Researcher: The target is a MerR family transcriptional regulator from Hirschia: MRSYSIGELAKEFEVTPRALRFYEDKDLLHPTRNGMHRVYSYKDRGRLQLILQGKNIGFSLAEIRELLDVYNLEGPRVQMERMLERYQDQVKKLEKQRRDIDGALVQIKEHMKAINDHLAKPSKEVLLQERDRIFKNAEAAE

The starting nanobody, numbered sequentially rather than by an antibody scheme, is: QVQLVESGGGLVQAEGSLRLSCLVSGDIGMGYILGWYRQAPGKQREFVARISWFGNTKYADSVRGRFTISKDNSKKTLYLQMGSLQPEDTAVYYCRLDGEEDYWGQGTQVTVSS

Co-folded model of the target and the binder:
């Protein structure tokens, strides 16, 4: 059966061995031991992929644990059905976040325009200096 | 059972581009990693790129920035877009499914002429 050392998994998925031990401490990964050395199964490699993807798309550790546990308790079909449900919910959440970001970008761009328009106007000091120069020129022409 | 069939290899001039395809058939399960490897004459087979089940990618340093791995789950097809090709990229390219069992395709020849 295929197995992996902590170093092999860490290198493959560009995570630290400390991260892998953390997931073991949280009961998300279940390596066996050969002496002092952890031995990860192919199943553990699959679990790690789900953990990392779940984190990447914004699942909580509790949501990730639920998906991993469903496989062990109810089998892969129920796991896939639960994954679909969770992904559907996450799509709605991410779509709302995207709309919120789009709205924030609109507001920022409008504020930038207003600031730029203001900065293009002469300052009050410059306007007063220009008025003073005009009055001096009118007096000298007289 | 599981079969991997590469296509898209050929002869191309340096700085050219090719896209390799790998059609995956059979029941491949979950948790697999798909990848591309290559073997030049007189050399050992070497890693090129791989994509995890969820789409996370990893590249060999020699191809980073020039090659792009992707997959289309609906077509069950793995791709390798190769750009800025150089003579040292000449090799037989193999598709790999790193699953519960290890599966390899037959290979497709890529030849880059100067």
């Amino acid at each position: 059966m295929r197995s992996y050392s902590i170093g092999e998994l860490a290198k493959e998925f560009e995570v630290t061995p400390r991260a892998l031990r953390f997931y073991e401490d949280k009961d998300l990964l279940h390596p066996t031991r050969n002496g002092m050395h952890r031995v990860y199964s192919y199943k553990d490699r699959g679990r790690l992929q789900l953990i990392l993807q779940g984190k990447n798309i914004g699942f909580s550790l509790a949501e990730i644990r639920e998906l991993l546990d469903v496989y062990n308790l109810e089998g892969p079909r129920v796991q896939m059905e639960r994954m679909l449900e969770r992904y559907q919910d996450q799509v709605k959440k991410l779509e709302k976040q995207r709309r919120d970001i789009d709205g924030a970008l609109v507001q920022i761009k409008e504020h930038m325009k207003a600031i730029n328009d203001h900065l293009a106007k002469p300052s009050k000091e410059v306007l007063l200096q220009e008025r003073d120069r005009i009055f001096k020129n009118a007096e000298a022409a007289e | 059972q599981v079969q991997l069939v590469e296509s898209g290899g050929g002869l191309v001039q340096a700085e050219g581009s090719l896209r390799l395809s790998c059609l995956v058939s059979g029941d491949i399960g979950m948790g697999y990693i798909l990848g591309w490897y290559r073997q030049a004459p007189g050399k050992q087979r070497e890693f090129v790129a791989r994509i995890s089940w969820f789409g996370n990618t990893k590249y060999a340093d020699s191809v980073r920035g020039r090659f792009t791995i992707s997959k289309d789950n609906s077509k069950k097809t793995l791709y390798l877009q190769m750009g800025s090709l150089q003579p040292e990229d000449t090799a037989v390219y193999y598709c790999r499914l790193d699953g519960e069992e290890d599966y390899w395709g037959q290979g497709t020849q890529v030849t880059v002429s100067s």

Modeller: Every structure and every effect on binding here is a computed prediction, not a measurement.

Researcher: The first round is S52M in the binder's CDR2, where serine only grazes target Q49. What consequence does it have for binding?

Modeller: Essentially none is predicted, so serine stays. Methionine rests against target F13 and Q49, and binder K58 reaches target E14, but binder I33 loses contact with F13. The gains and losses may cancel.

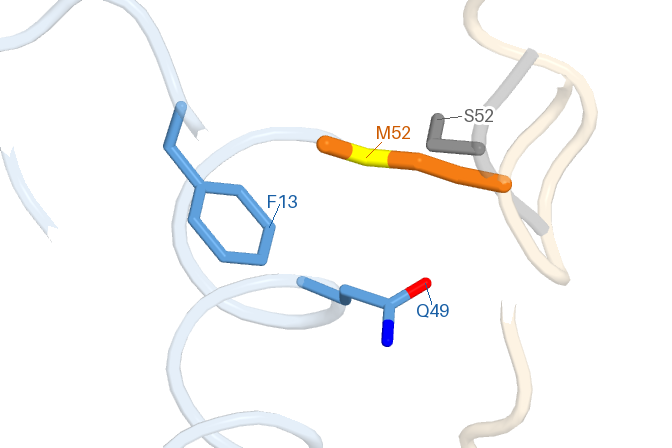
S52M beside target F13 and Q49, with the old side chain gray, the new one orange and target residues blue. Only one of the repeated predictions is pictured each time, with dashes for its possible hydrogen bonds; only those that persist from model to model count as bonds in the text.

Researcher: In CDR1, I33 lies against target E12, F13 and R45. Does I33L disrupt the association?

Modeller: No, predicted association improves, and this becomes the current lead. Leucine keeps the same neighbours, while binder K58 gains a hydrogen bond to the backbone of target E12. Moving the side chain's branch outward may let the surfaces settle together better.

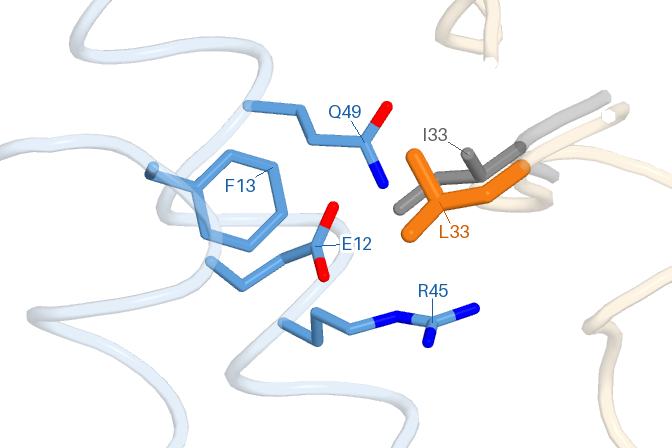
I33L with target E12, F13, R45 and Q49.

Researcher: R96 in CDR3 sits near target R2, another positive charge. What is your best estimate for R96V: stronger, weaker or preserved binding?

Modeller: Much weaker, by this estimate, so arginine stays. The variant has no reliably predicted binding pose, so contacts cannot explain the loss. Possibly the short, branched valine supports the base of CDR3 poorly.

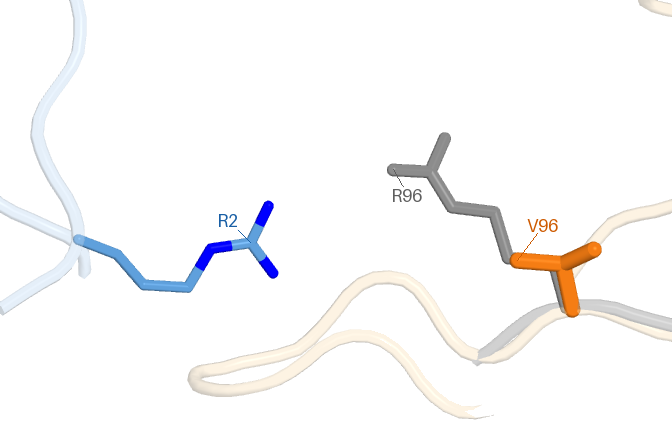
R96V laid onto the earlier design's pose, near target R2.

Researcher: Y32 in CDR1 hydrogen bonds to target Y42 through its backbone. What does Y32D do to binding?

Modeller: Predicted binding becomes stronger, and Y32D joins I33L in the current lead. Aspartate hydrogen bonds to Y42, while binder M30 and G31 give up their backbone bonds to it. Binder M30 now meets target M83, and binder W53 meets target M80. The loop may be shifting toward better hydrophobic contact.

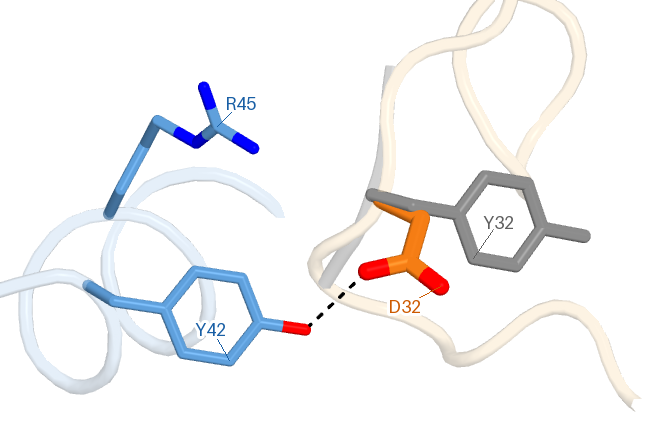
Y32D with target Y42 and R45.

Researcher: F54 in CDR2 nestles among target Q49, L50, Q53 and M83. Does F54L disrupt the association?

Modeller: Yes, modelled association suffers, and phenylalanine stays. Leucine holds Q53 and M83 but loses Q49 and L50, although binder M30 picks up L50. The broad aromatic ring probably fills this helical surface better.

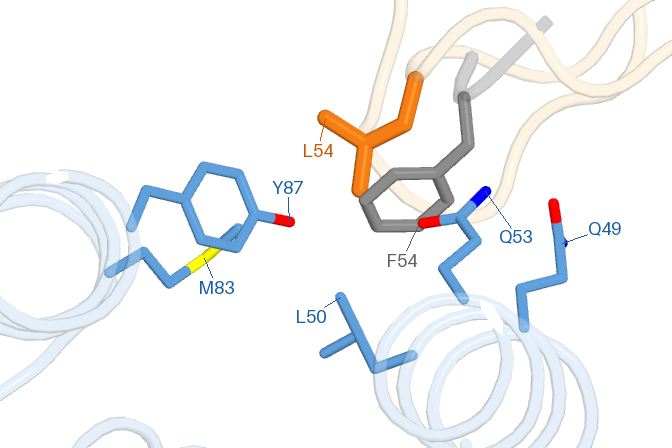
F54L among target Q49, L50, Q53, M83 and Y87.

Researcher: G31 in CDR1 now makes backbone hydrogen bonds to target R45 and Q49. Would you estimate that G31R strengthens, weakens or preserves binding?

Modeller: Preserves it, by this estimate, so the mutation is not kept. Arginine retains those bonds and lies along target Y42, K43, G46 and Y71. The cost of confining a flexible, charged side chain may offset the added contact.

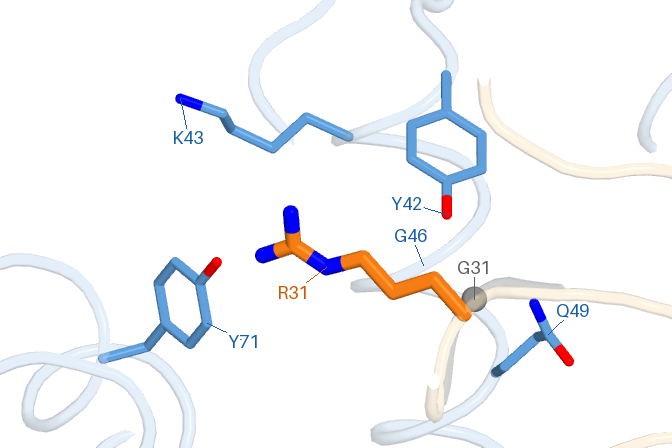
G31R with target Y42, K43, G46, Q49 and Y71.

Researcher: Binder L33 touches target E12, F13 and R45. What consequence does L33T have?

Modeller: Predicted binding becomes far weaker, and leucine stays. Threonine hydrogen bonds to R45 but loses leucine's packing. Binder R50 loses its salt bridge to target E12, binder K58 loses its bonds to the target backbone, and binder D98 approaches the like-charged E12. New polar contacts form with target Q53 and E14, but apparently cannot make up for the disturbed network around E12.

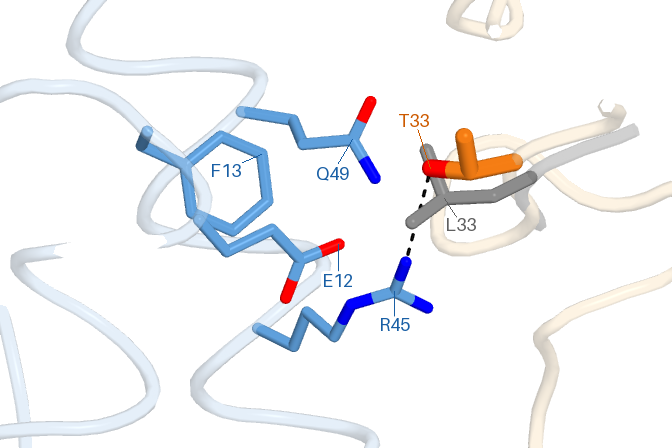
L33T with target E12, F13, R45 and Q49.

Researcher: Binder G31 still holds target R45 and Q49 through its backbone alone. Does G31Y disrupt the association?

Modeller: No, association is predicted to improve, and the current lead becomes G31Y/Y32D/I33L. Tyrosine keeps the backbone bonds and covers target Y42, K43, G46 and Y71, as arginine does, but also hydrogen bonds to target Q79. Binder M30, W53 and K58 gain contact with target Q79, M83 and E12 respectively, while binder L33 loses target F13. A rigid, neutral ring with a polar tip seems to suit this site.

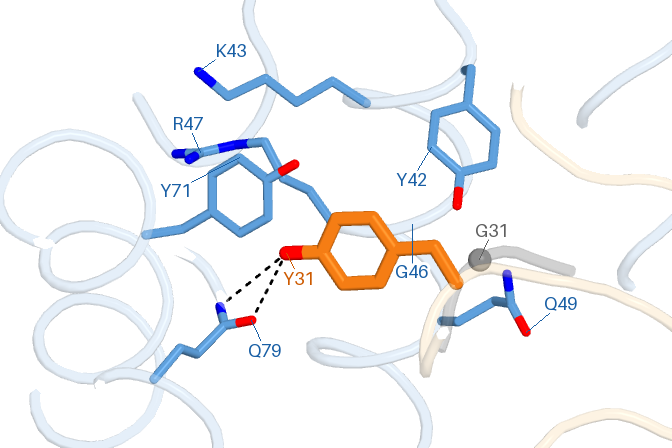
G31Y among target Y42, K43, G46, R47, Q49, Y71 and Q79.

Researcher: Binder L33 now rests on just target R45. Does L33Q strengthen, weaken or preserve binding?

Modeller: It is predicted to weaken it, so the current lead stands. Glutamine still touches R45 and adds contact and a hydrogen bond with target Q49. That bond may not repay the cost of stripping water from the amide.

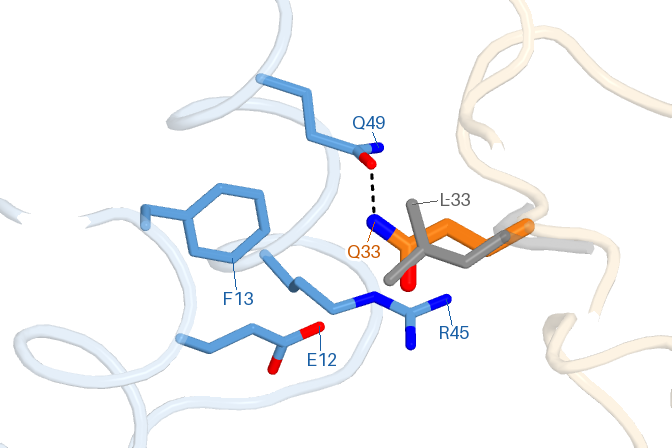
L33Q with target E12, F13, R45 and Q49.

Researcher: R50 in CDR2 forms a salt bridge with target E12 and hydrogen bonds to its backbone. How does R50K affect binding?

Modeller: Computed binding becomes weaker, so arginine stays. Lysine keeps the salt bridge but not the backbone bond. Binder D98 nears E12, and CDR1 loses packing against target Y42, K43 and Q79, although CDR2 gains contacts with target Q53 and E14. Arginine's broad guanidinium group probably engages both parts of E12 more easily than a single amine can.

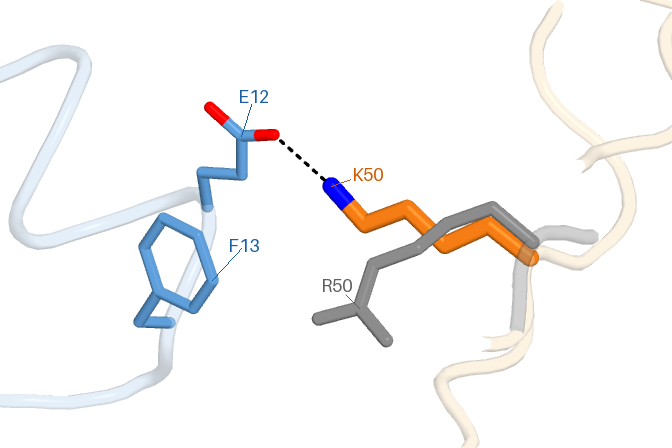
R50K beside target E12 and F13.

Researcher: Binder S52 has only glancing contact with target Q49. Does S52T disrupt the association?

Modeller: No, modelled association is about the same, and serine remains. Threonine just brushes target F13 and Q49, and binder L33 regains contact with F13. Since methionine is also neutral here, the position appears tolerant.

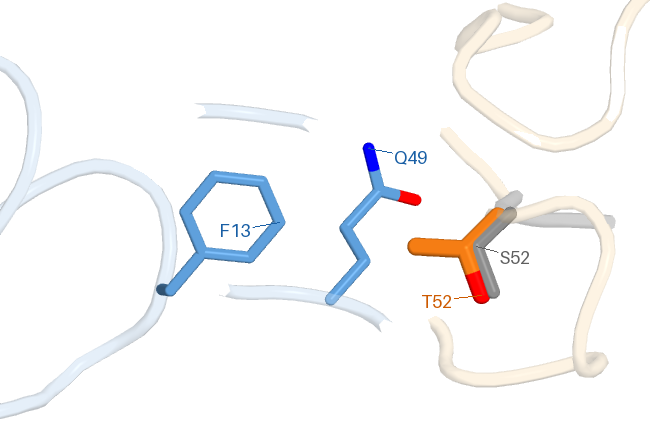
S52T beside target F13 and Q49.

Researcher: M30 in CDR1 lies against target Q79, M80 and M83. What is your estimate for M30L?

Modeller: Binding is preserved, by this estimate, and methionine stays. Leucine keeps both target methionines but loses Q79, and binder K58 drops its bond to the backbone of target E12. Covering the hydrophobic patch may be what counts, and either side chain does that.

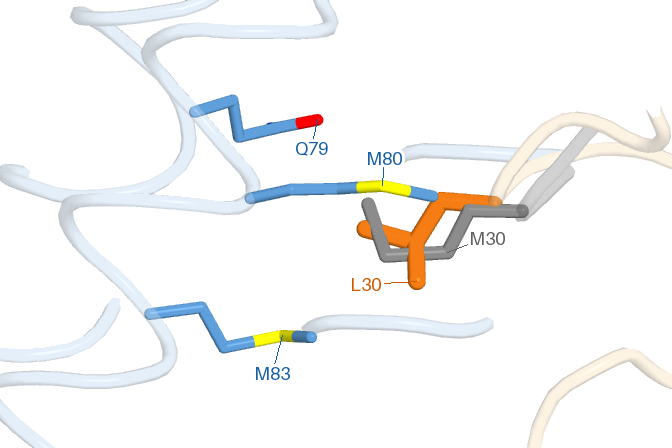
M30L with target Q79, M80 and M83.

Researcher: With binder L33 sitting against target R45, what consequence does L33Y have?

Modeller: Binding is predicted to become weaker, so the mutation is dropped. Tyrosine reaches target F13, R45 and Q49. However, binder Y31 trades target Y42 and K43 for Q49 and loses its backbone bond to R45, while binder R50 approaches that same positive residue. The larger ring probably pushes its neighbours out of place.

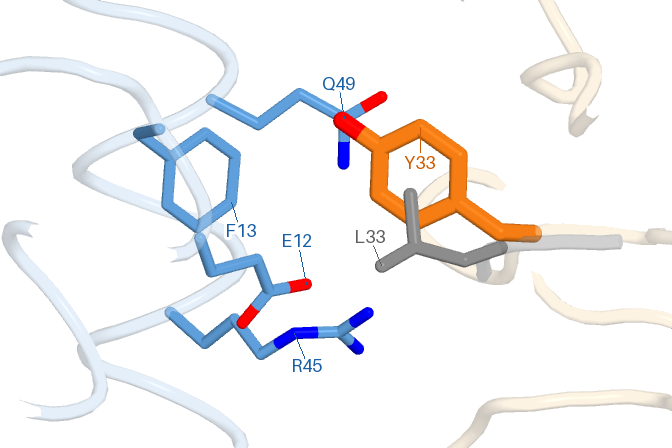
L33Y with target E12, F13, R45 and Q49.

Researcher: D102 in CDR3 scarcely reaches target R2. Does D102V disrupt the association?

Modeller: No, predicted association is essentially unaffected, and aspartate stays. Valine makes closer contact with R2 but gives up the negative charge. Neither feature seems decisive at this position.

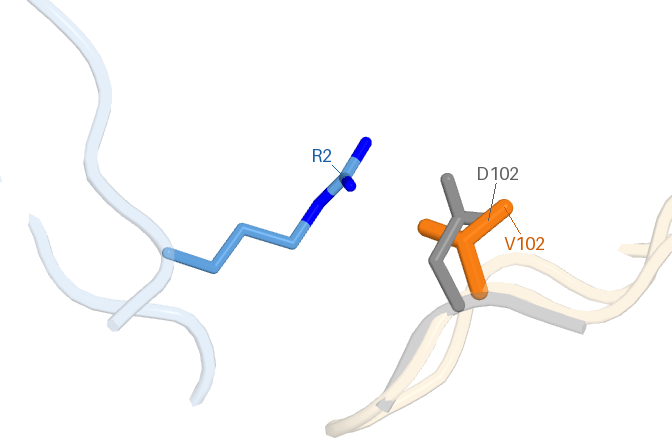
D102V beside target R2.

Researcher: Binder L33 still leans on target R45. Would L33W strengthen, weaken or preserve binding?

Modeller: Weaken it, according to the prediction, so leucine remains. Tryptophan leaves R45 to lie against target Q49 and hydrogen bond to it. CDR1 loses packing against target Y42, K43 and Q79, and binder R50 and D98 approach like charges at target R45 and E12 respectively. As with tyrosine, excess bulk is the likely cause.

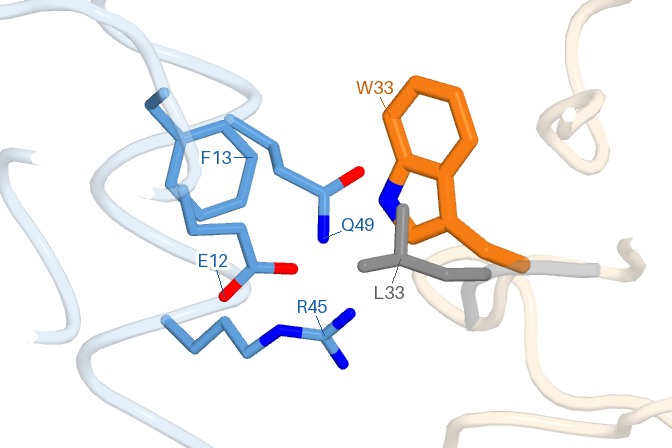
L33W with target E12, F13, R45 and Q49.

Researcher: Binder R96 remains close to the positive target R2. What does R96Q do to binding?

Modeller: Predicted binding is about unchanged, and arginine stays. Glutamine only skims R2 and removes the like-charge pairing, but hydrogen bonds from binder G99 to target R2 and from binder K58 to the backbone of target E12 are lost. The charge appears dispensable, so valine's large penalty on an earlier lead may reflect its shape or lack of polarity.

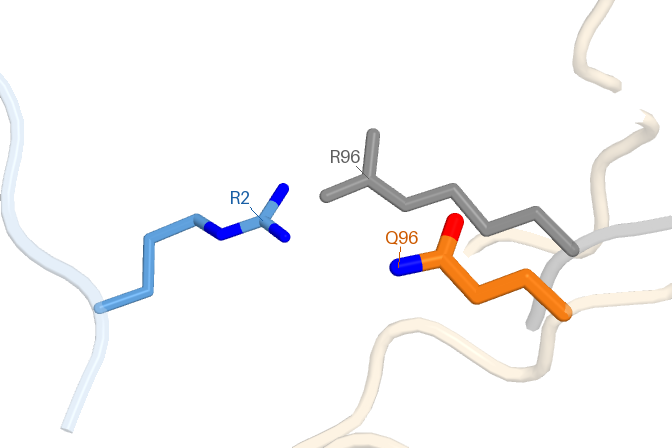
R96Q beside target R2.

Researcher: E100 in CDR3 rests against target Y42. Does E100D disrupt the association?

Modeller: No, computed association is much the same, and the current lead stands. Aspartate still touches Y42, so glutamate's extra length seems unnecessary.

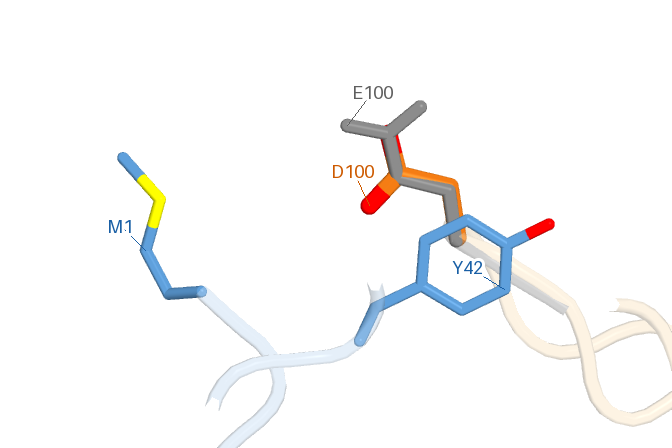
E100D with target M1 and Y42.

Researcher: Which design comes out best overall?

Modeller: G31Y/Y32D/I33L, whose predicted binding is far better than the starting nanobody's, with a confidently modelled interface: QVQLVESGGGLVQAEGSLRLSCLVSGDIGMYDLLGWYRQAPGKQREFVARISWFGNTKYADSVRGRFTISKDNSKKTLYLQMGSLQPEDTAVYYCRLDGEEDYWGQGTQVTVSS

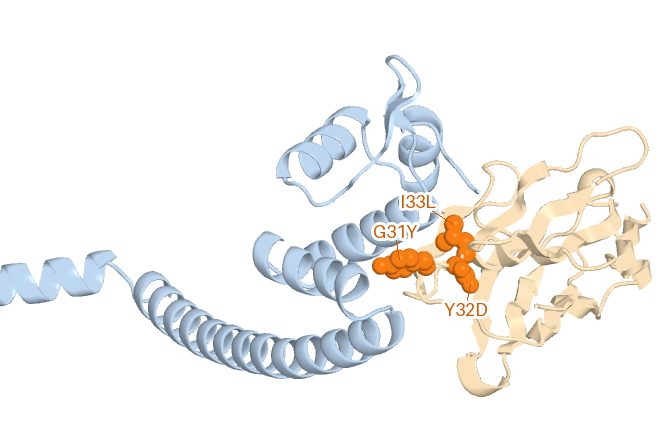
The final complex, with the target pale blue, the binder pale orange and the G31Y/Y32D/I33L side chains as orange spheres.

Researcher: What does this target want from a binder?

Modeller: In CDR1, the predictions favor tyrosine at 31, lying across target Y42, K43, G46 and Y71 and bonding to Q79, and aspartate at 32, bonding to Y42. At 33 they favor a medium-sized hydrophobic side chain, leucine over isoleucine. Either methionine or leucine at 30 covers target M80 and M83, alongside binder W53.

In CDR2, they favor phenylalanine at 54 against target Q49, L50, Q53 and M83, and arginine at 50 holding target E12 together with binder K58. In CDR3, D98 forms salt bridges with target R2 and R45, though like W53 and K58 it is never varied. Binder positions 52, 100 and 102 tolerate the mutations tried.

The predictions argue against polar or bulky aromatic residues at 33, lysine at 50, leucine at 54 and valine at 96. They also suggest judging any new contact by what it costs the neighbours, especially around target E12 and Y42.